Mutating a nanobody against a MoaD/ThiS family protein

The target is a MoaD/ThiS family protein from Pseudomonadota.

Target sequence: MLNVKVATRLREIYEIPPGAYKVEADTVDSVIAKLDADFPGIRGDVLLQEGGVRPDVVIYLDGEPLAATETARSVAGVSTMRIVQAMAGG

Starting nanobody, numbered sequentially rather than by an antibody scheme: QVQLQESGGGLVQPGGSLRLSCAASGSDFSIDFFGWYRQPPGKQREWVATILDNGRAYYADSVKGRFAISRDNAKNTVYLQMNDLKPEDTAVYYCNAVYDDGMSWGQGTQVTVSS

This is the structural model for those sequences.
């Protein structure tokens, strides 16, 4: 069971309830697919159409950032996935 | 907006130590976690370590046992203690801070490990 924490802006847009979204999936891609099934459209705000993480997003597996091209990476042994928006800070 | 300032870089001999600091200032956002990254000469930036708001730390395999990340939440400052430094640790070191609706990066501090 993986906990997914979605960026605040995306949670507001897609009306995702507060707290961690719980999911069982094998890879980063399949986690995002299941999230999209529950909140249609969110995949496009996380991943590029042809695959890979969008440049304005970073995915963390526990404390490790995922390389943008590695969305087929296994989530086995991962407790928490964080989807973070890499907004232009001040 | 969170602004970050690194300090503590420099030239050190192999086997030596340095302590990097990164102070966050600016908006009233609560910092969820800090990270350290590095960019070796001619290479892409790579992750080094992350520390969560609860103090749990994670490390890249290449630095485990040699580097220690810590944070002072009262000062919104993150530290990287680097021990047993090697020439391959030479890089510009960047901190980042992740908060509710974004992330910020520092300007970087140069670490050079050379005889």
């Amino acid at each position: 069971m993986l906990n997914v924490k979605v960026a605040t802006r995306l949670r507001e847009i897609y009306e995702i309830p507060p707290g961690a979204y719980k999911v069982e999936a094998d890879t980063v891609d399949s986690v995002i697919a299941k999230l999209d099934a529950d909140f249609p459209g969110i995949r496009g705000d996380v991943l590029l159409q042809e695959g890979g993480v969008r440049p304005d997003v970073v995915i963390y597996l526990d404390g490790e950032p995922l390389a943008a091209t590695e969305t087929a990476r296994s989530v086995a042994g991962v407790s928490t996935m964080r989807i973070v928006q890499a907004m232009a800070g001040g | 907006q969170v602004q970050l300032q690194e300090s503590g870089g420099g030239l050190v001999q192999p086997g030596g130590s340095l302590r990097l600091s990164c102070a966050a200032s600016g908006s009233d956002f609560s910092i969820d976690f800090f990270g350290w990254y590095r960019q070796p000469p001619g290479k892409q930036r790579e992750w080094v370590a992350t520390i969560l708001d609860n103090g749990r730390a994670y490390y890249a395999d290449s630095v485990k046992g040699r580097f220690a990340i810590s944070r002072d939440n009262a000062k919104n400052t993150v530290y990287l203690q680097m021990n047993d430094l090697k020439p391959e640790d030479t890089a510009v070191y960047y901190c980042n801070a992740v908060y509710d609706d974004g992330m910020s990066w520092g300007q970087g501090t140069q670490v050079t490990v050379s005889s």

All structures and outcomes here are a model's predictions, and none has been checked by experiment.

Variant 1. What does Gly102Leu + Met103Ala do to the starting sequence? In the binder's CDR3 loop, Gly102 grazes target Val84 and Gln85, while Met103 rests against target Val58, Tyr60, Val84 and Ala86.

Result: The variant ranks lower, so the starting nanobody remains the parent sequence. The binder shifts, Leu102 meets target Met87, and Ala103 forms a backbone-to-backbone hydrogen bond with target Gln85. Binder Asp100 loses its backbone hydrogen bond to target Thr8. Uncovering the hydrophobic patch beneath methionine may be the cost, though either mutation could contribute.

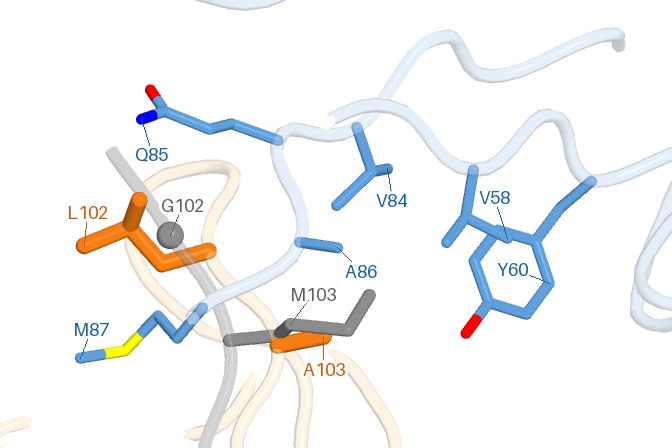
Gly102Leu + Met103Ala near target Val58, Tyr60 and Val84 to Met87, with old side chains gray, new ones orange and target residues blue. Throughout, dashed lines are the polar contacts of just the one model drawn; the description keeps to bonds found in a majority of the models.

Variant 2. How does Phe33Gly fare? The binder's Phe33, in CDR1, lies against target Tyr60 and Arg82.

Result: Predicted affinity is much lower, and the model cannot place the binder reliably. Glycine has no side chain and makes the backbone more flexible, so it probably removes packing that helps seat the binder.

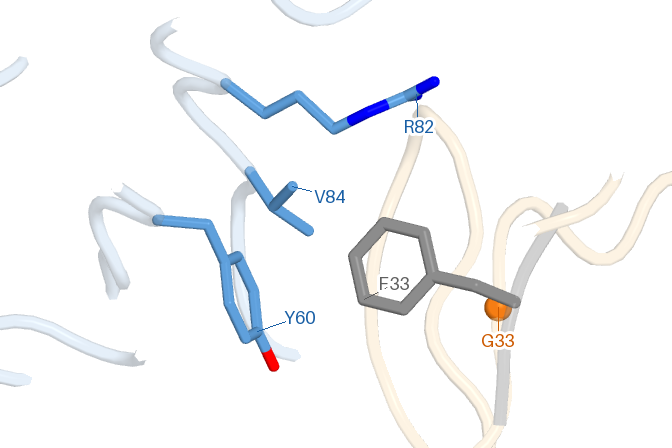
Phe33Gly with target Tyr60, Arg82 and Val84.

Variant 3. What follows from Leu52Phe + Tyr58Asn in CDR2? Binder Leu52 has no consistent partner on the target, and Tyr58 lies against target Asp62 and Gly63.

Result: The pair ranks higher and gives the new parent sequence. Phe52 reaches target Asp62, and Asn58 hydrogen-bonds to that residue's backbone. Binder Phe33 gains contact with target Gly63, and binder Tyr99 gains a backbone hydrogen bond to target Arg82. Binder Tyr37 loses its hydrogen bond to target Tyr60, and binder Val98 leaves target Val84. A ring and an amide may together fit this target loop more closely, but their effects are not separated.

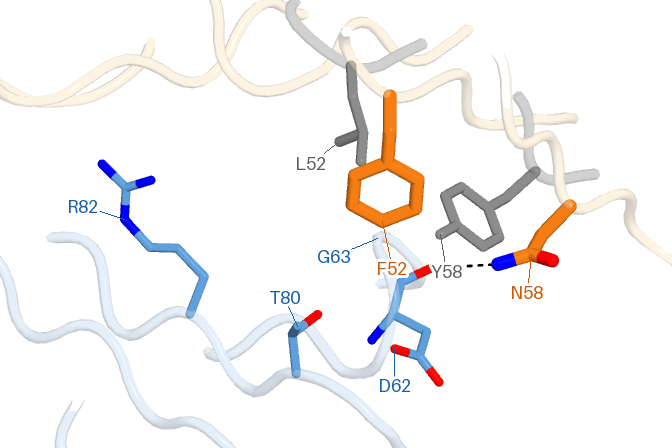
Leu52Phe + Tyr58Asn with target Asp62, Gly63, Thr80 and Arg82.

Variant 4. What is the effect of Met103Leu? In the current parent sequence, Met103 touches target Val84 and Ala86.

Result: The mutation is predicted to strengthen binding and is carried forward. Leu103 touches target Ala86 and adds no partner, so the contacts do not explain the gain. Leucine is less flexible than methionine and may settle on a hydrophobic surface at less cost.

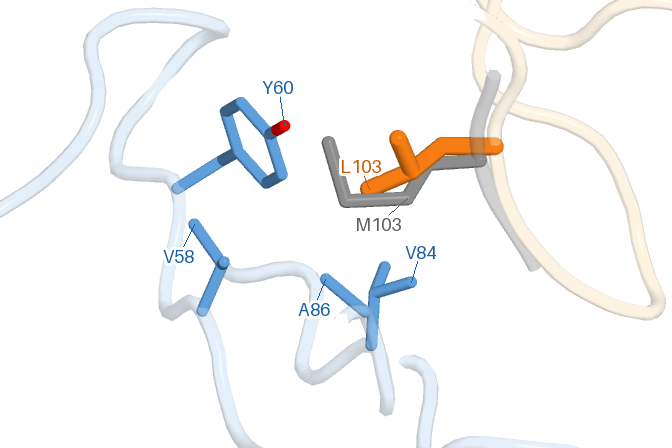
Met103Leu with target Val58, Tyr60, Val84 and Ala86.

Variant 5. How does Asn58Tyr + Asp101Leu compare with the parent sequence? Binder Asn58 hydrogen-bonds to the backbone of target Asp62, and Asp101, in CDR3, only brushes target Thr8.

Result: Predicted affinity is higher, and both mutations are kept. The restored Tyr58 leans on target Asp62, and Leu101 sits against target Thr8. Binder Phe52 adds contact with target Gly63, while binder Arg56 loses a salt bridge to target Asp62. Leucine plausibly suits the threonine's methyl group better than a carboxylate does, although the gain belongs to the pair.

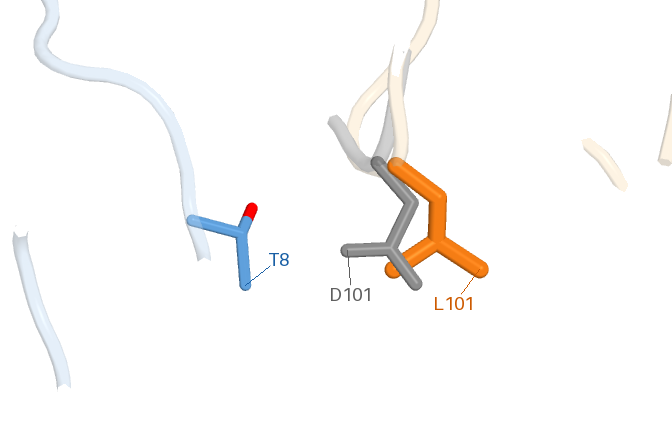
Asp101Leu with target Thr8.

Variant 6. What happens with Phe33Trp + Phe52His? Binder Phe33 contacts target Tyr60, Gly63 and Arg82, and Phe52 covers target Asp62 and Gly63.

Result: By the model, this variant is far less likely to bind. Trp33 keeps the same partners and binder Tyr37 regains its hydrogen bond to target Tyr60, but His52 hardly reaches the target loop. The smaller, more polar histidine may pack poorly, or tryptophan may be too bulky for its site.

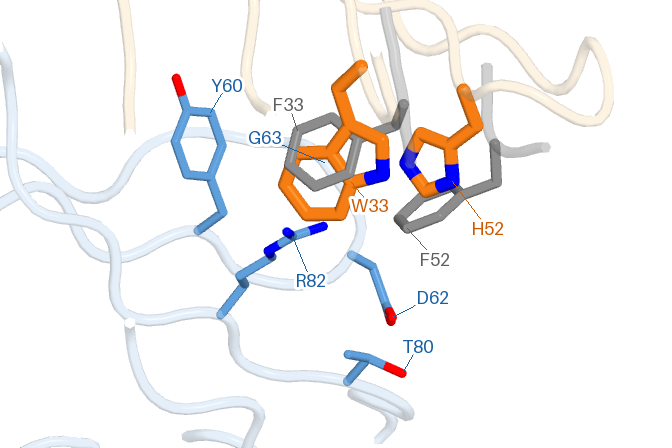
Phe33Trp + Phe52His with target Tyr60, Asp62, Gly63 and Arg82.

Variant 7. Where does Tyr58Phe + Leu103Ala rank? Binder Tyr58 touches target Asp62, and Leu103 here lies on target Val84 and Ala86.

Result: It ranks far lower than the parent sequence. Phe58 still touches target Asp62, whereas Ala103 leaves the hydrophobic patch and merely skims target Met87. The contacts suggest that alanine is too short, though this pair alone cannot establish that.

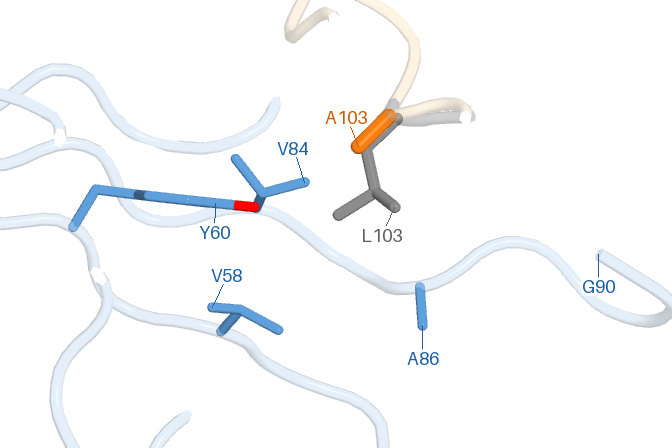
Leu103Ala with target Val58, Tyr60, Val84 and Ala86.

Variant 8. What does Asn96Arg do? Asn96, at the base of the binder's CDR3, hydrogen-bonds to target Tyr60.

Result: The mutation is computed to be strongly unfavorable, and no dependable arrangement of the complex emerges. A long, charged arginine probably cannot fit where a compact amide meets the tyrosine.

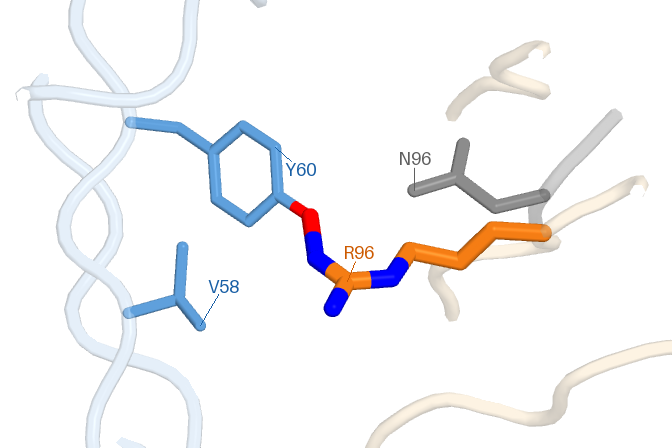
Asn96Arg with target Val58 and Tyr60.

Variant 9. How does the binder respond to Phe33Ile? The ring being replaced spans target Tyr60, Gly63 and Arg82.

Result: Predicted affinity is far lower. Ile33 retains only target Tyr60, and the binder moves. Its Phe52 trades target Asp62 for Arg82, and its Trp47 and Tyr58 meet target Gly63. The salt bridge from binder Asp32 to target Lys5 disappears, as does the hydrogen bond from binder Asn96 to target Tyr60. The shorter, branched side chain seems unable to fill the ring's place.

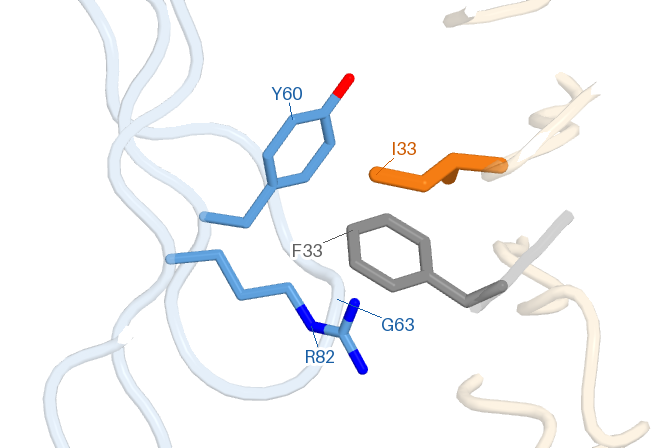
Phe33Ile with target Tyr60, Gly63 and Arg82.

Variant 10. What comes of Phe52Leu + Tyr58Asp? Both binder rings rest on target Asp62, and Phe52 also touches target Gly63.

Result: The pair is predicted to weaken binding greatly. Both new side chains make only glancing contact with the loop. Salt bridges form from binder Arg56 to target Asp62 and from binder Asp100 to target Arg82, while binder Asp32 loses its bridge to target Lys5. Lost packing likely outweighs the additions, and Asp58 may also be repelled by the acidic loop.

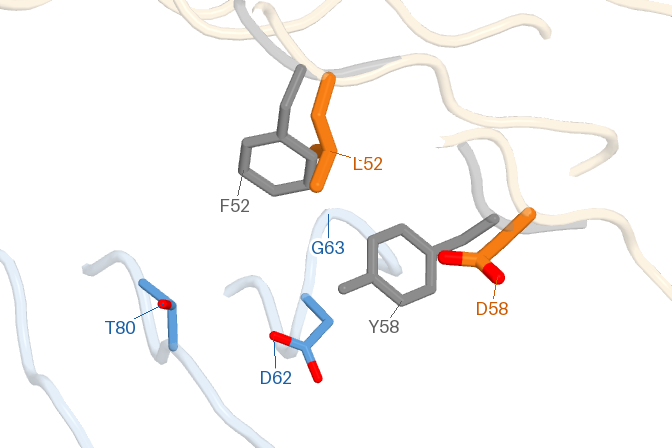
Phe52Leu + Tyr58Asp with target Asp62, Gly63 and Thr80.

Variant 11. How does Tyr99Trp + Leu101Phe fare in CDR3? Binder Tyr99 makes a backbone hydrogen bond to target Arg82, and Leu101 touches target Thr8.

Result: The ranking is about level, and the parent sequence stays. Trp99 keeps the hydrogen bond and Phe101 keeps the contact. A backbone bond need not depend on the side chain, and the small threonine probably offers a larger ring little extra surface.

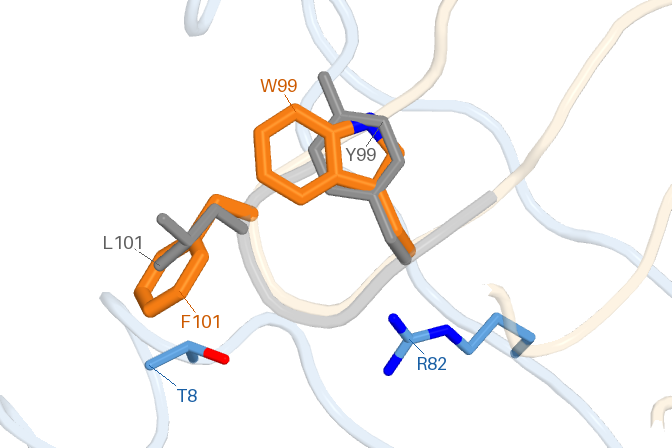
Tyr99Trp + Leu101Phe with target Thr8 and Arg82.

Variant 12. What does Tyr58Phe do alone? It removes the hydroxyl from the binder ring that lies against target Asp62.

Result: Predicted affinity is essentially unchanged, and the mutation is not adopted. Phe58 makes the same contact, so the hydroxyl appears dispensable. This points to Leu103Ala as the source of the large drop in variant 7.

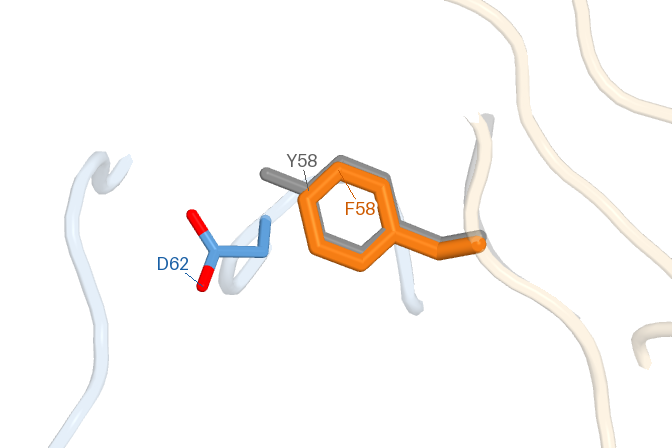
Tyr58Phe with target Asp62.

Variant 13. What is the effect of Phe33Asn + Tyr58Phe? Binder Phe33 sits against target Tyr60, Gly63 and Arg82, and Tyr58 against target Asp62.

Result: This combination ranks much lower. Asn33 hydrogen-bonds to target Tyr60, and Phe58 touches target Asp62 and Gly63. The binder repositions, with Phe52 leaving target Asp62 for Tyr60 and Arg82. Binder Asp32 and Asn96 lose their links to target Lys5 and Tyr60, respectively. Since Tyr58Phe alone is neutral, the small, polar asparagine is the likely cause.

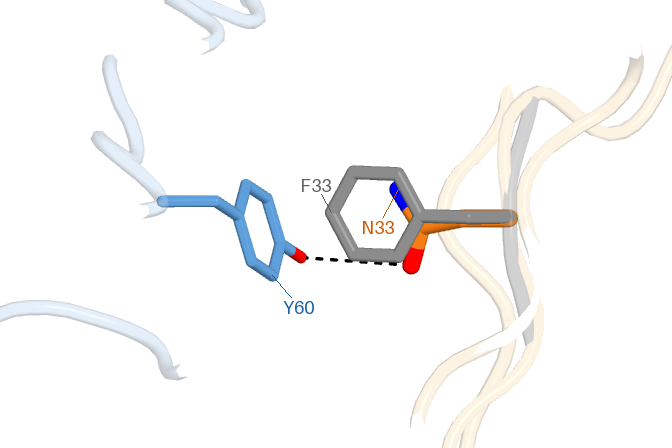
Phe33Asn with target Tyr60, the old binder superimposed on the new pose.

Variant 14. How does Phe33Met + Gly102Leu compare? Binder Phe33 contacts target Tyr60, Gly63 and Arg82, while Gly102 lightly brushes target Val84 and Gln85.

Result: By the model, it is about as likely to bind as the parent sequence, which is retained. The binder shifts, with Met33 touching only target Tyr60 and Leu102 meeting target Gln85. Binder Tyr37 hydrogen-bonds to target Tyr60, and binder Phe52 and Tyr58 gain target Arg82 and Gly63, respectively. Binder Asp32 loses its salt bridges to target Lys5 and Arg82, and binder Val98 leaves target Tyr60. Long, flexible methionine may be a passable substitute for the ring, or Leu102 may offset a loss.

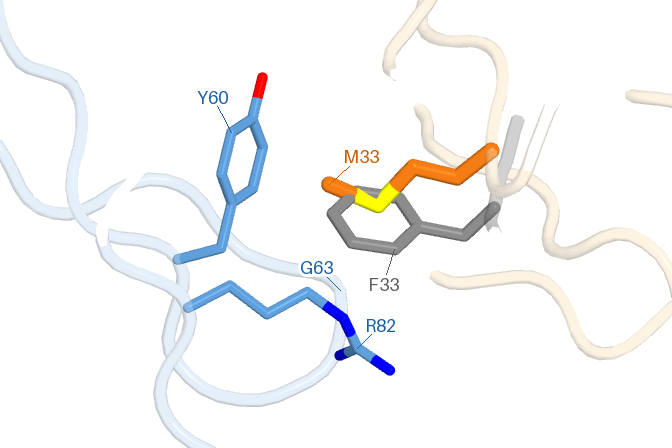
Phe33Met with target Tyr60, Gly63 and Arg82.

Variant 15. What does Phe33Asn do by itself? An amide replaces the binder ring that touches target Tyr60, Gly63 and Arg82.

Result: It is computed to be highly unfavorable. Asn33 touches and hydrogen-bonds to target Tyr60, but the binder again moves. Despite new contacts elsewhere, its Asp32, Phe52 and Asn96 lose their links to target Lys5, Asp62 and Tyr60, respectively. This mutation is enough to account for variant 13, and a hydrogen bond apparently cannot replace broad nonpolar packing here.

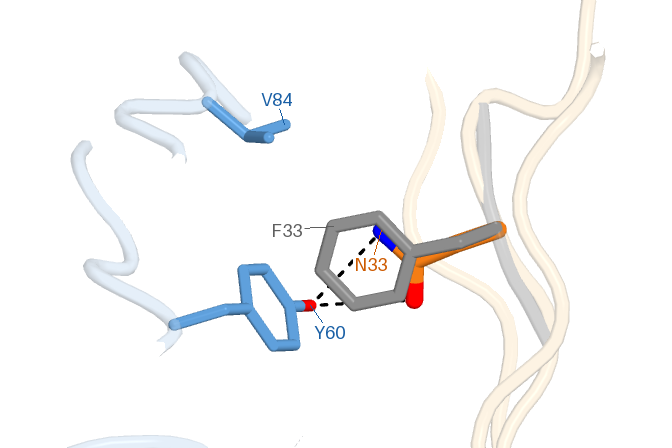
Phe33Asn with target Tyr60 and Val84, the old binder superimposed on the new pose.

Variant 16. What happens with Asp32Glu + Tyr58Arg? Binder Asp32, in CDR1, forms salt bridges with target Lys5 and Arg82, and Tyr58 rests on target Asp62.

Result: The variant ranks higher and becomes the parent sequence. Glu32 keeps both salt bridges. Arg58 still lies against target Asp62, hydrogen-bonds to the backbone of target Leu61 and Asp62, and forms a salt bridge with target Glu64. Binder Asp100 gains a hydrogen bond to target Thr8 and a salt bridge with target Arg11. Arginine's charge and hydrogen-bond donors seem well matched to the acidic loop, but glutamate's longer reach may also contribute.

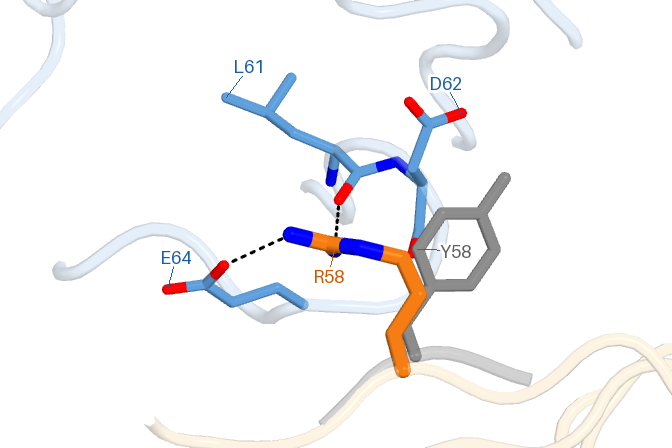
Tyr58Arg with target Leu61, Asp62 and Glu64.

The best design overall is variant 16, which ranks far higher than the starting nanobody and has a confidently predicted interface. It carries Asp32Glu + Leu52Phe + Tyr58Arg + Asp101Leu + Met103Leu.

Final sequence: QVQLQESGGGLVQPGGSLRLSCAASGSDFSIEFFGWYRQPPGKQREWVATIFDNGRARYADSVKGRFAISRDNAKNTVYLQMNDLKPEDTAVYYCNAVYDLGLSWGQGTQVTVSS

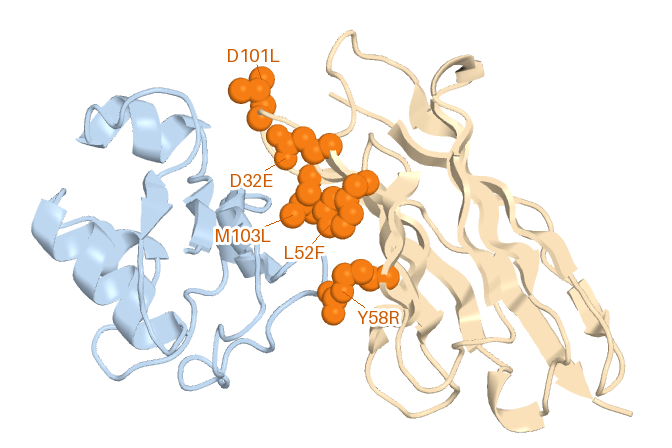
The whole final complex, with the target pale blue, the binder pale orange and side chains that differ from the start as orange spheres.

Against this target, the predictions favor a binder with phenylalanine at position 33, spanning target Tyr60, Gly63 and Arg82, and with Asn96 and Val98 also engaging that tyrosine. For the target loop from Asp62 to Pro65, they favor phenylalanine at binder position 52 and arginine at 58, although both arrive with a second mutation. The binder's unchanged Tyr37, Trp47 and Thr50 contact the same loop. Leucine at 103 suits the hydrophobic patch of target Val58, Val84 and Ala86. Acidic side chains at binder positions 32 and 100 pair with target Lys5, Arg82 and Arg11, and either leucine or phenylalanine at 101 can cover target Thr8.

The predictions argue against glycine, isoleucine or asparagine at binder position 33, arginine at 96 and alanine at 103, as well as the pairs Phe33Trp + Phe52His and Phe52Leu + Tyr58Asp. They favor keeping the nonpolar contacts filled and placing complementary charges around them.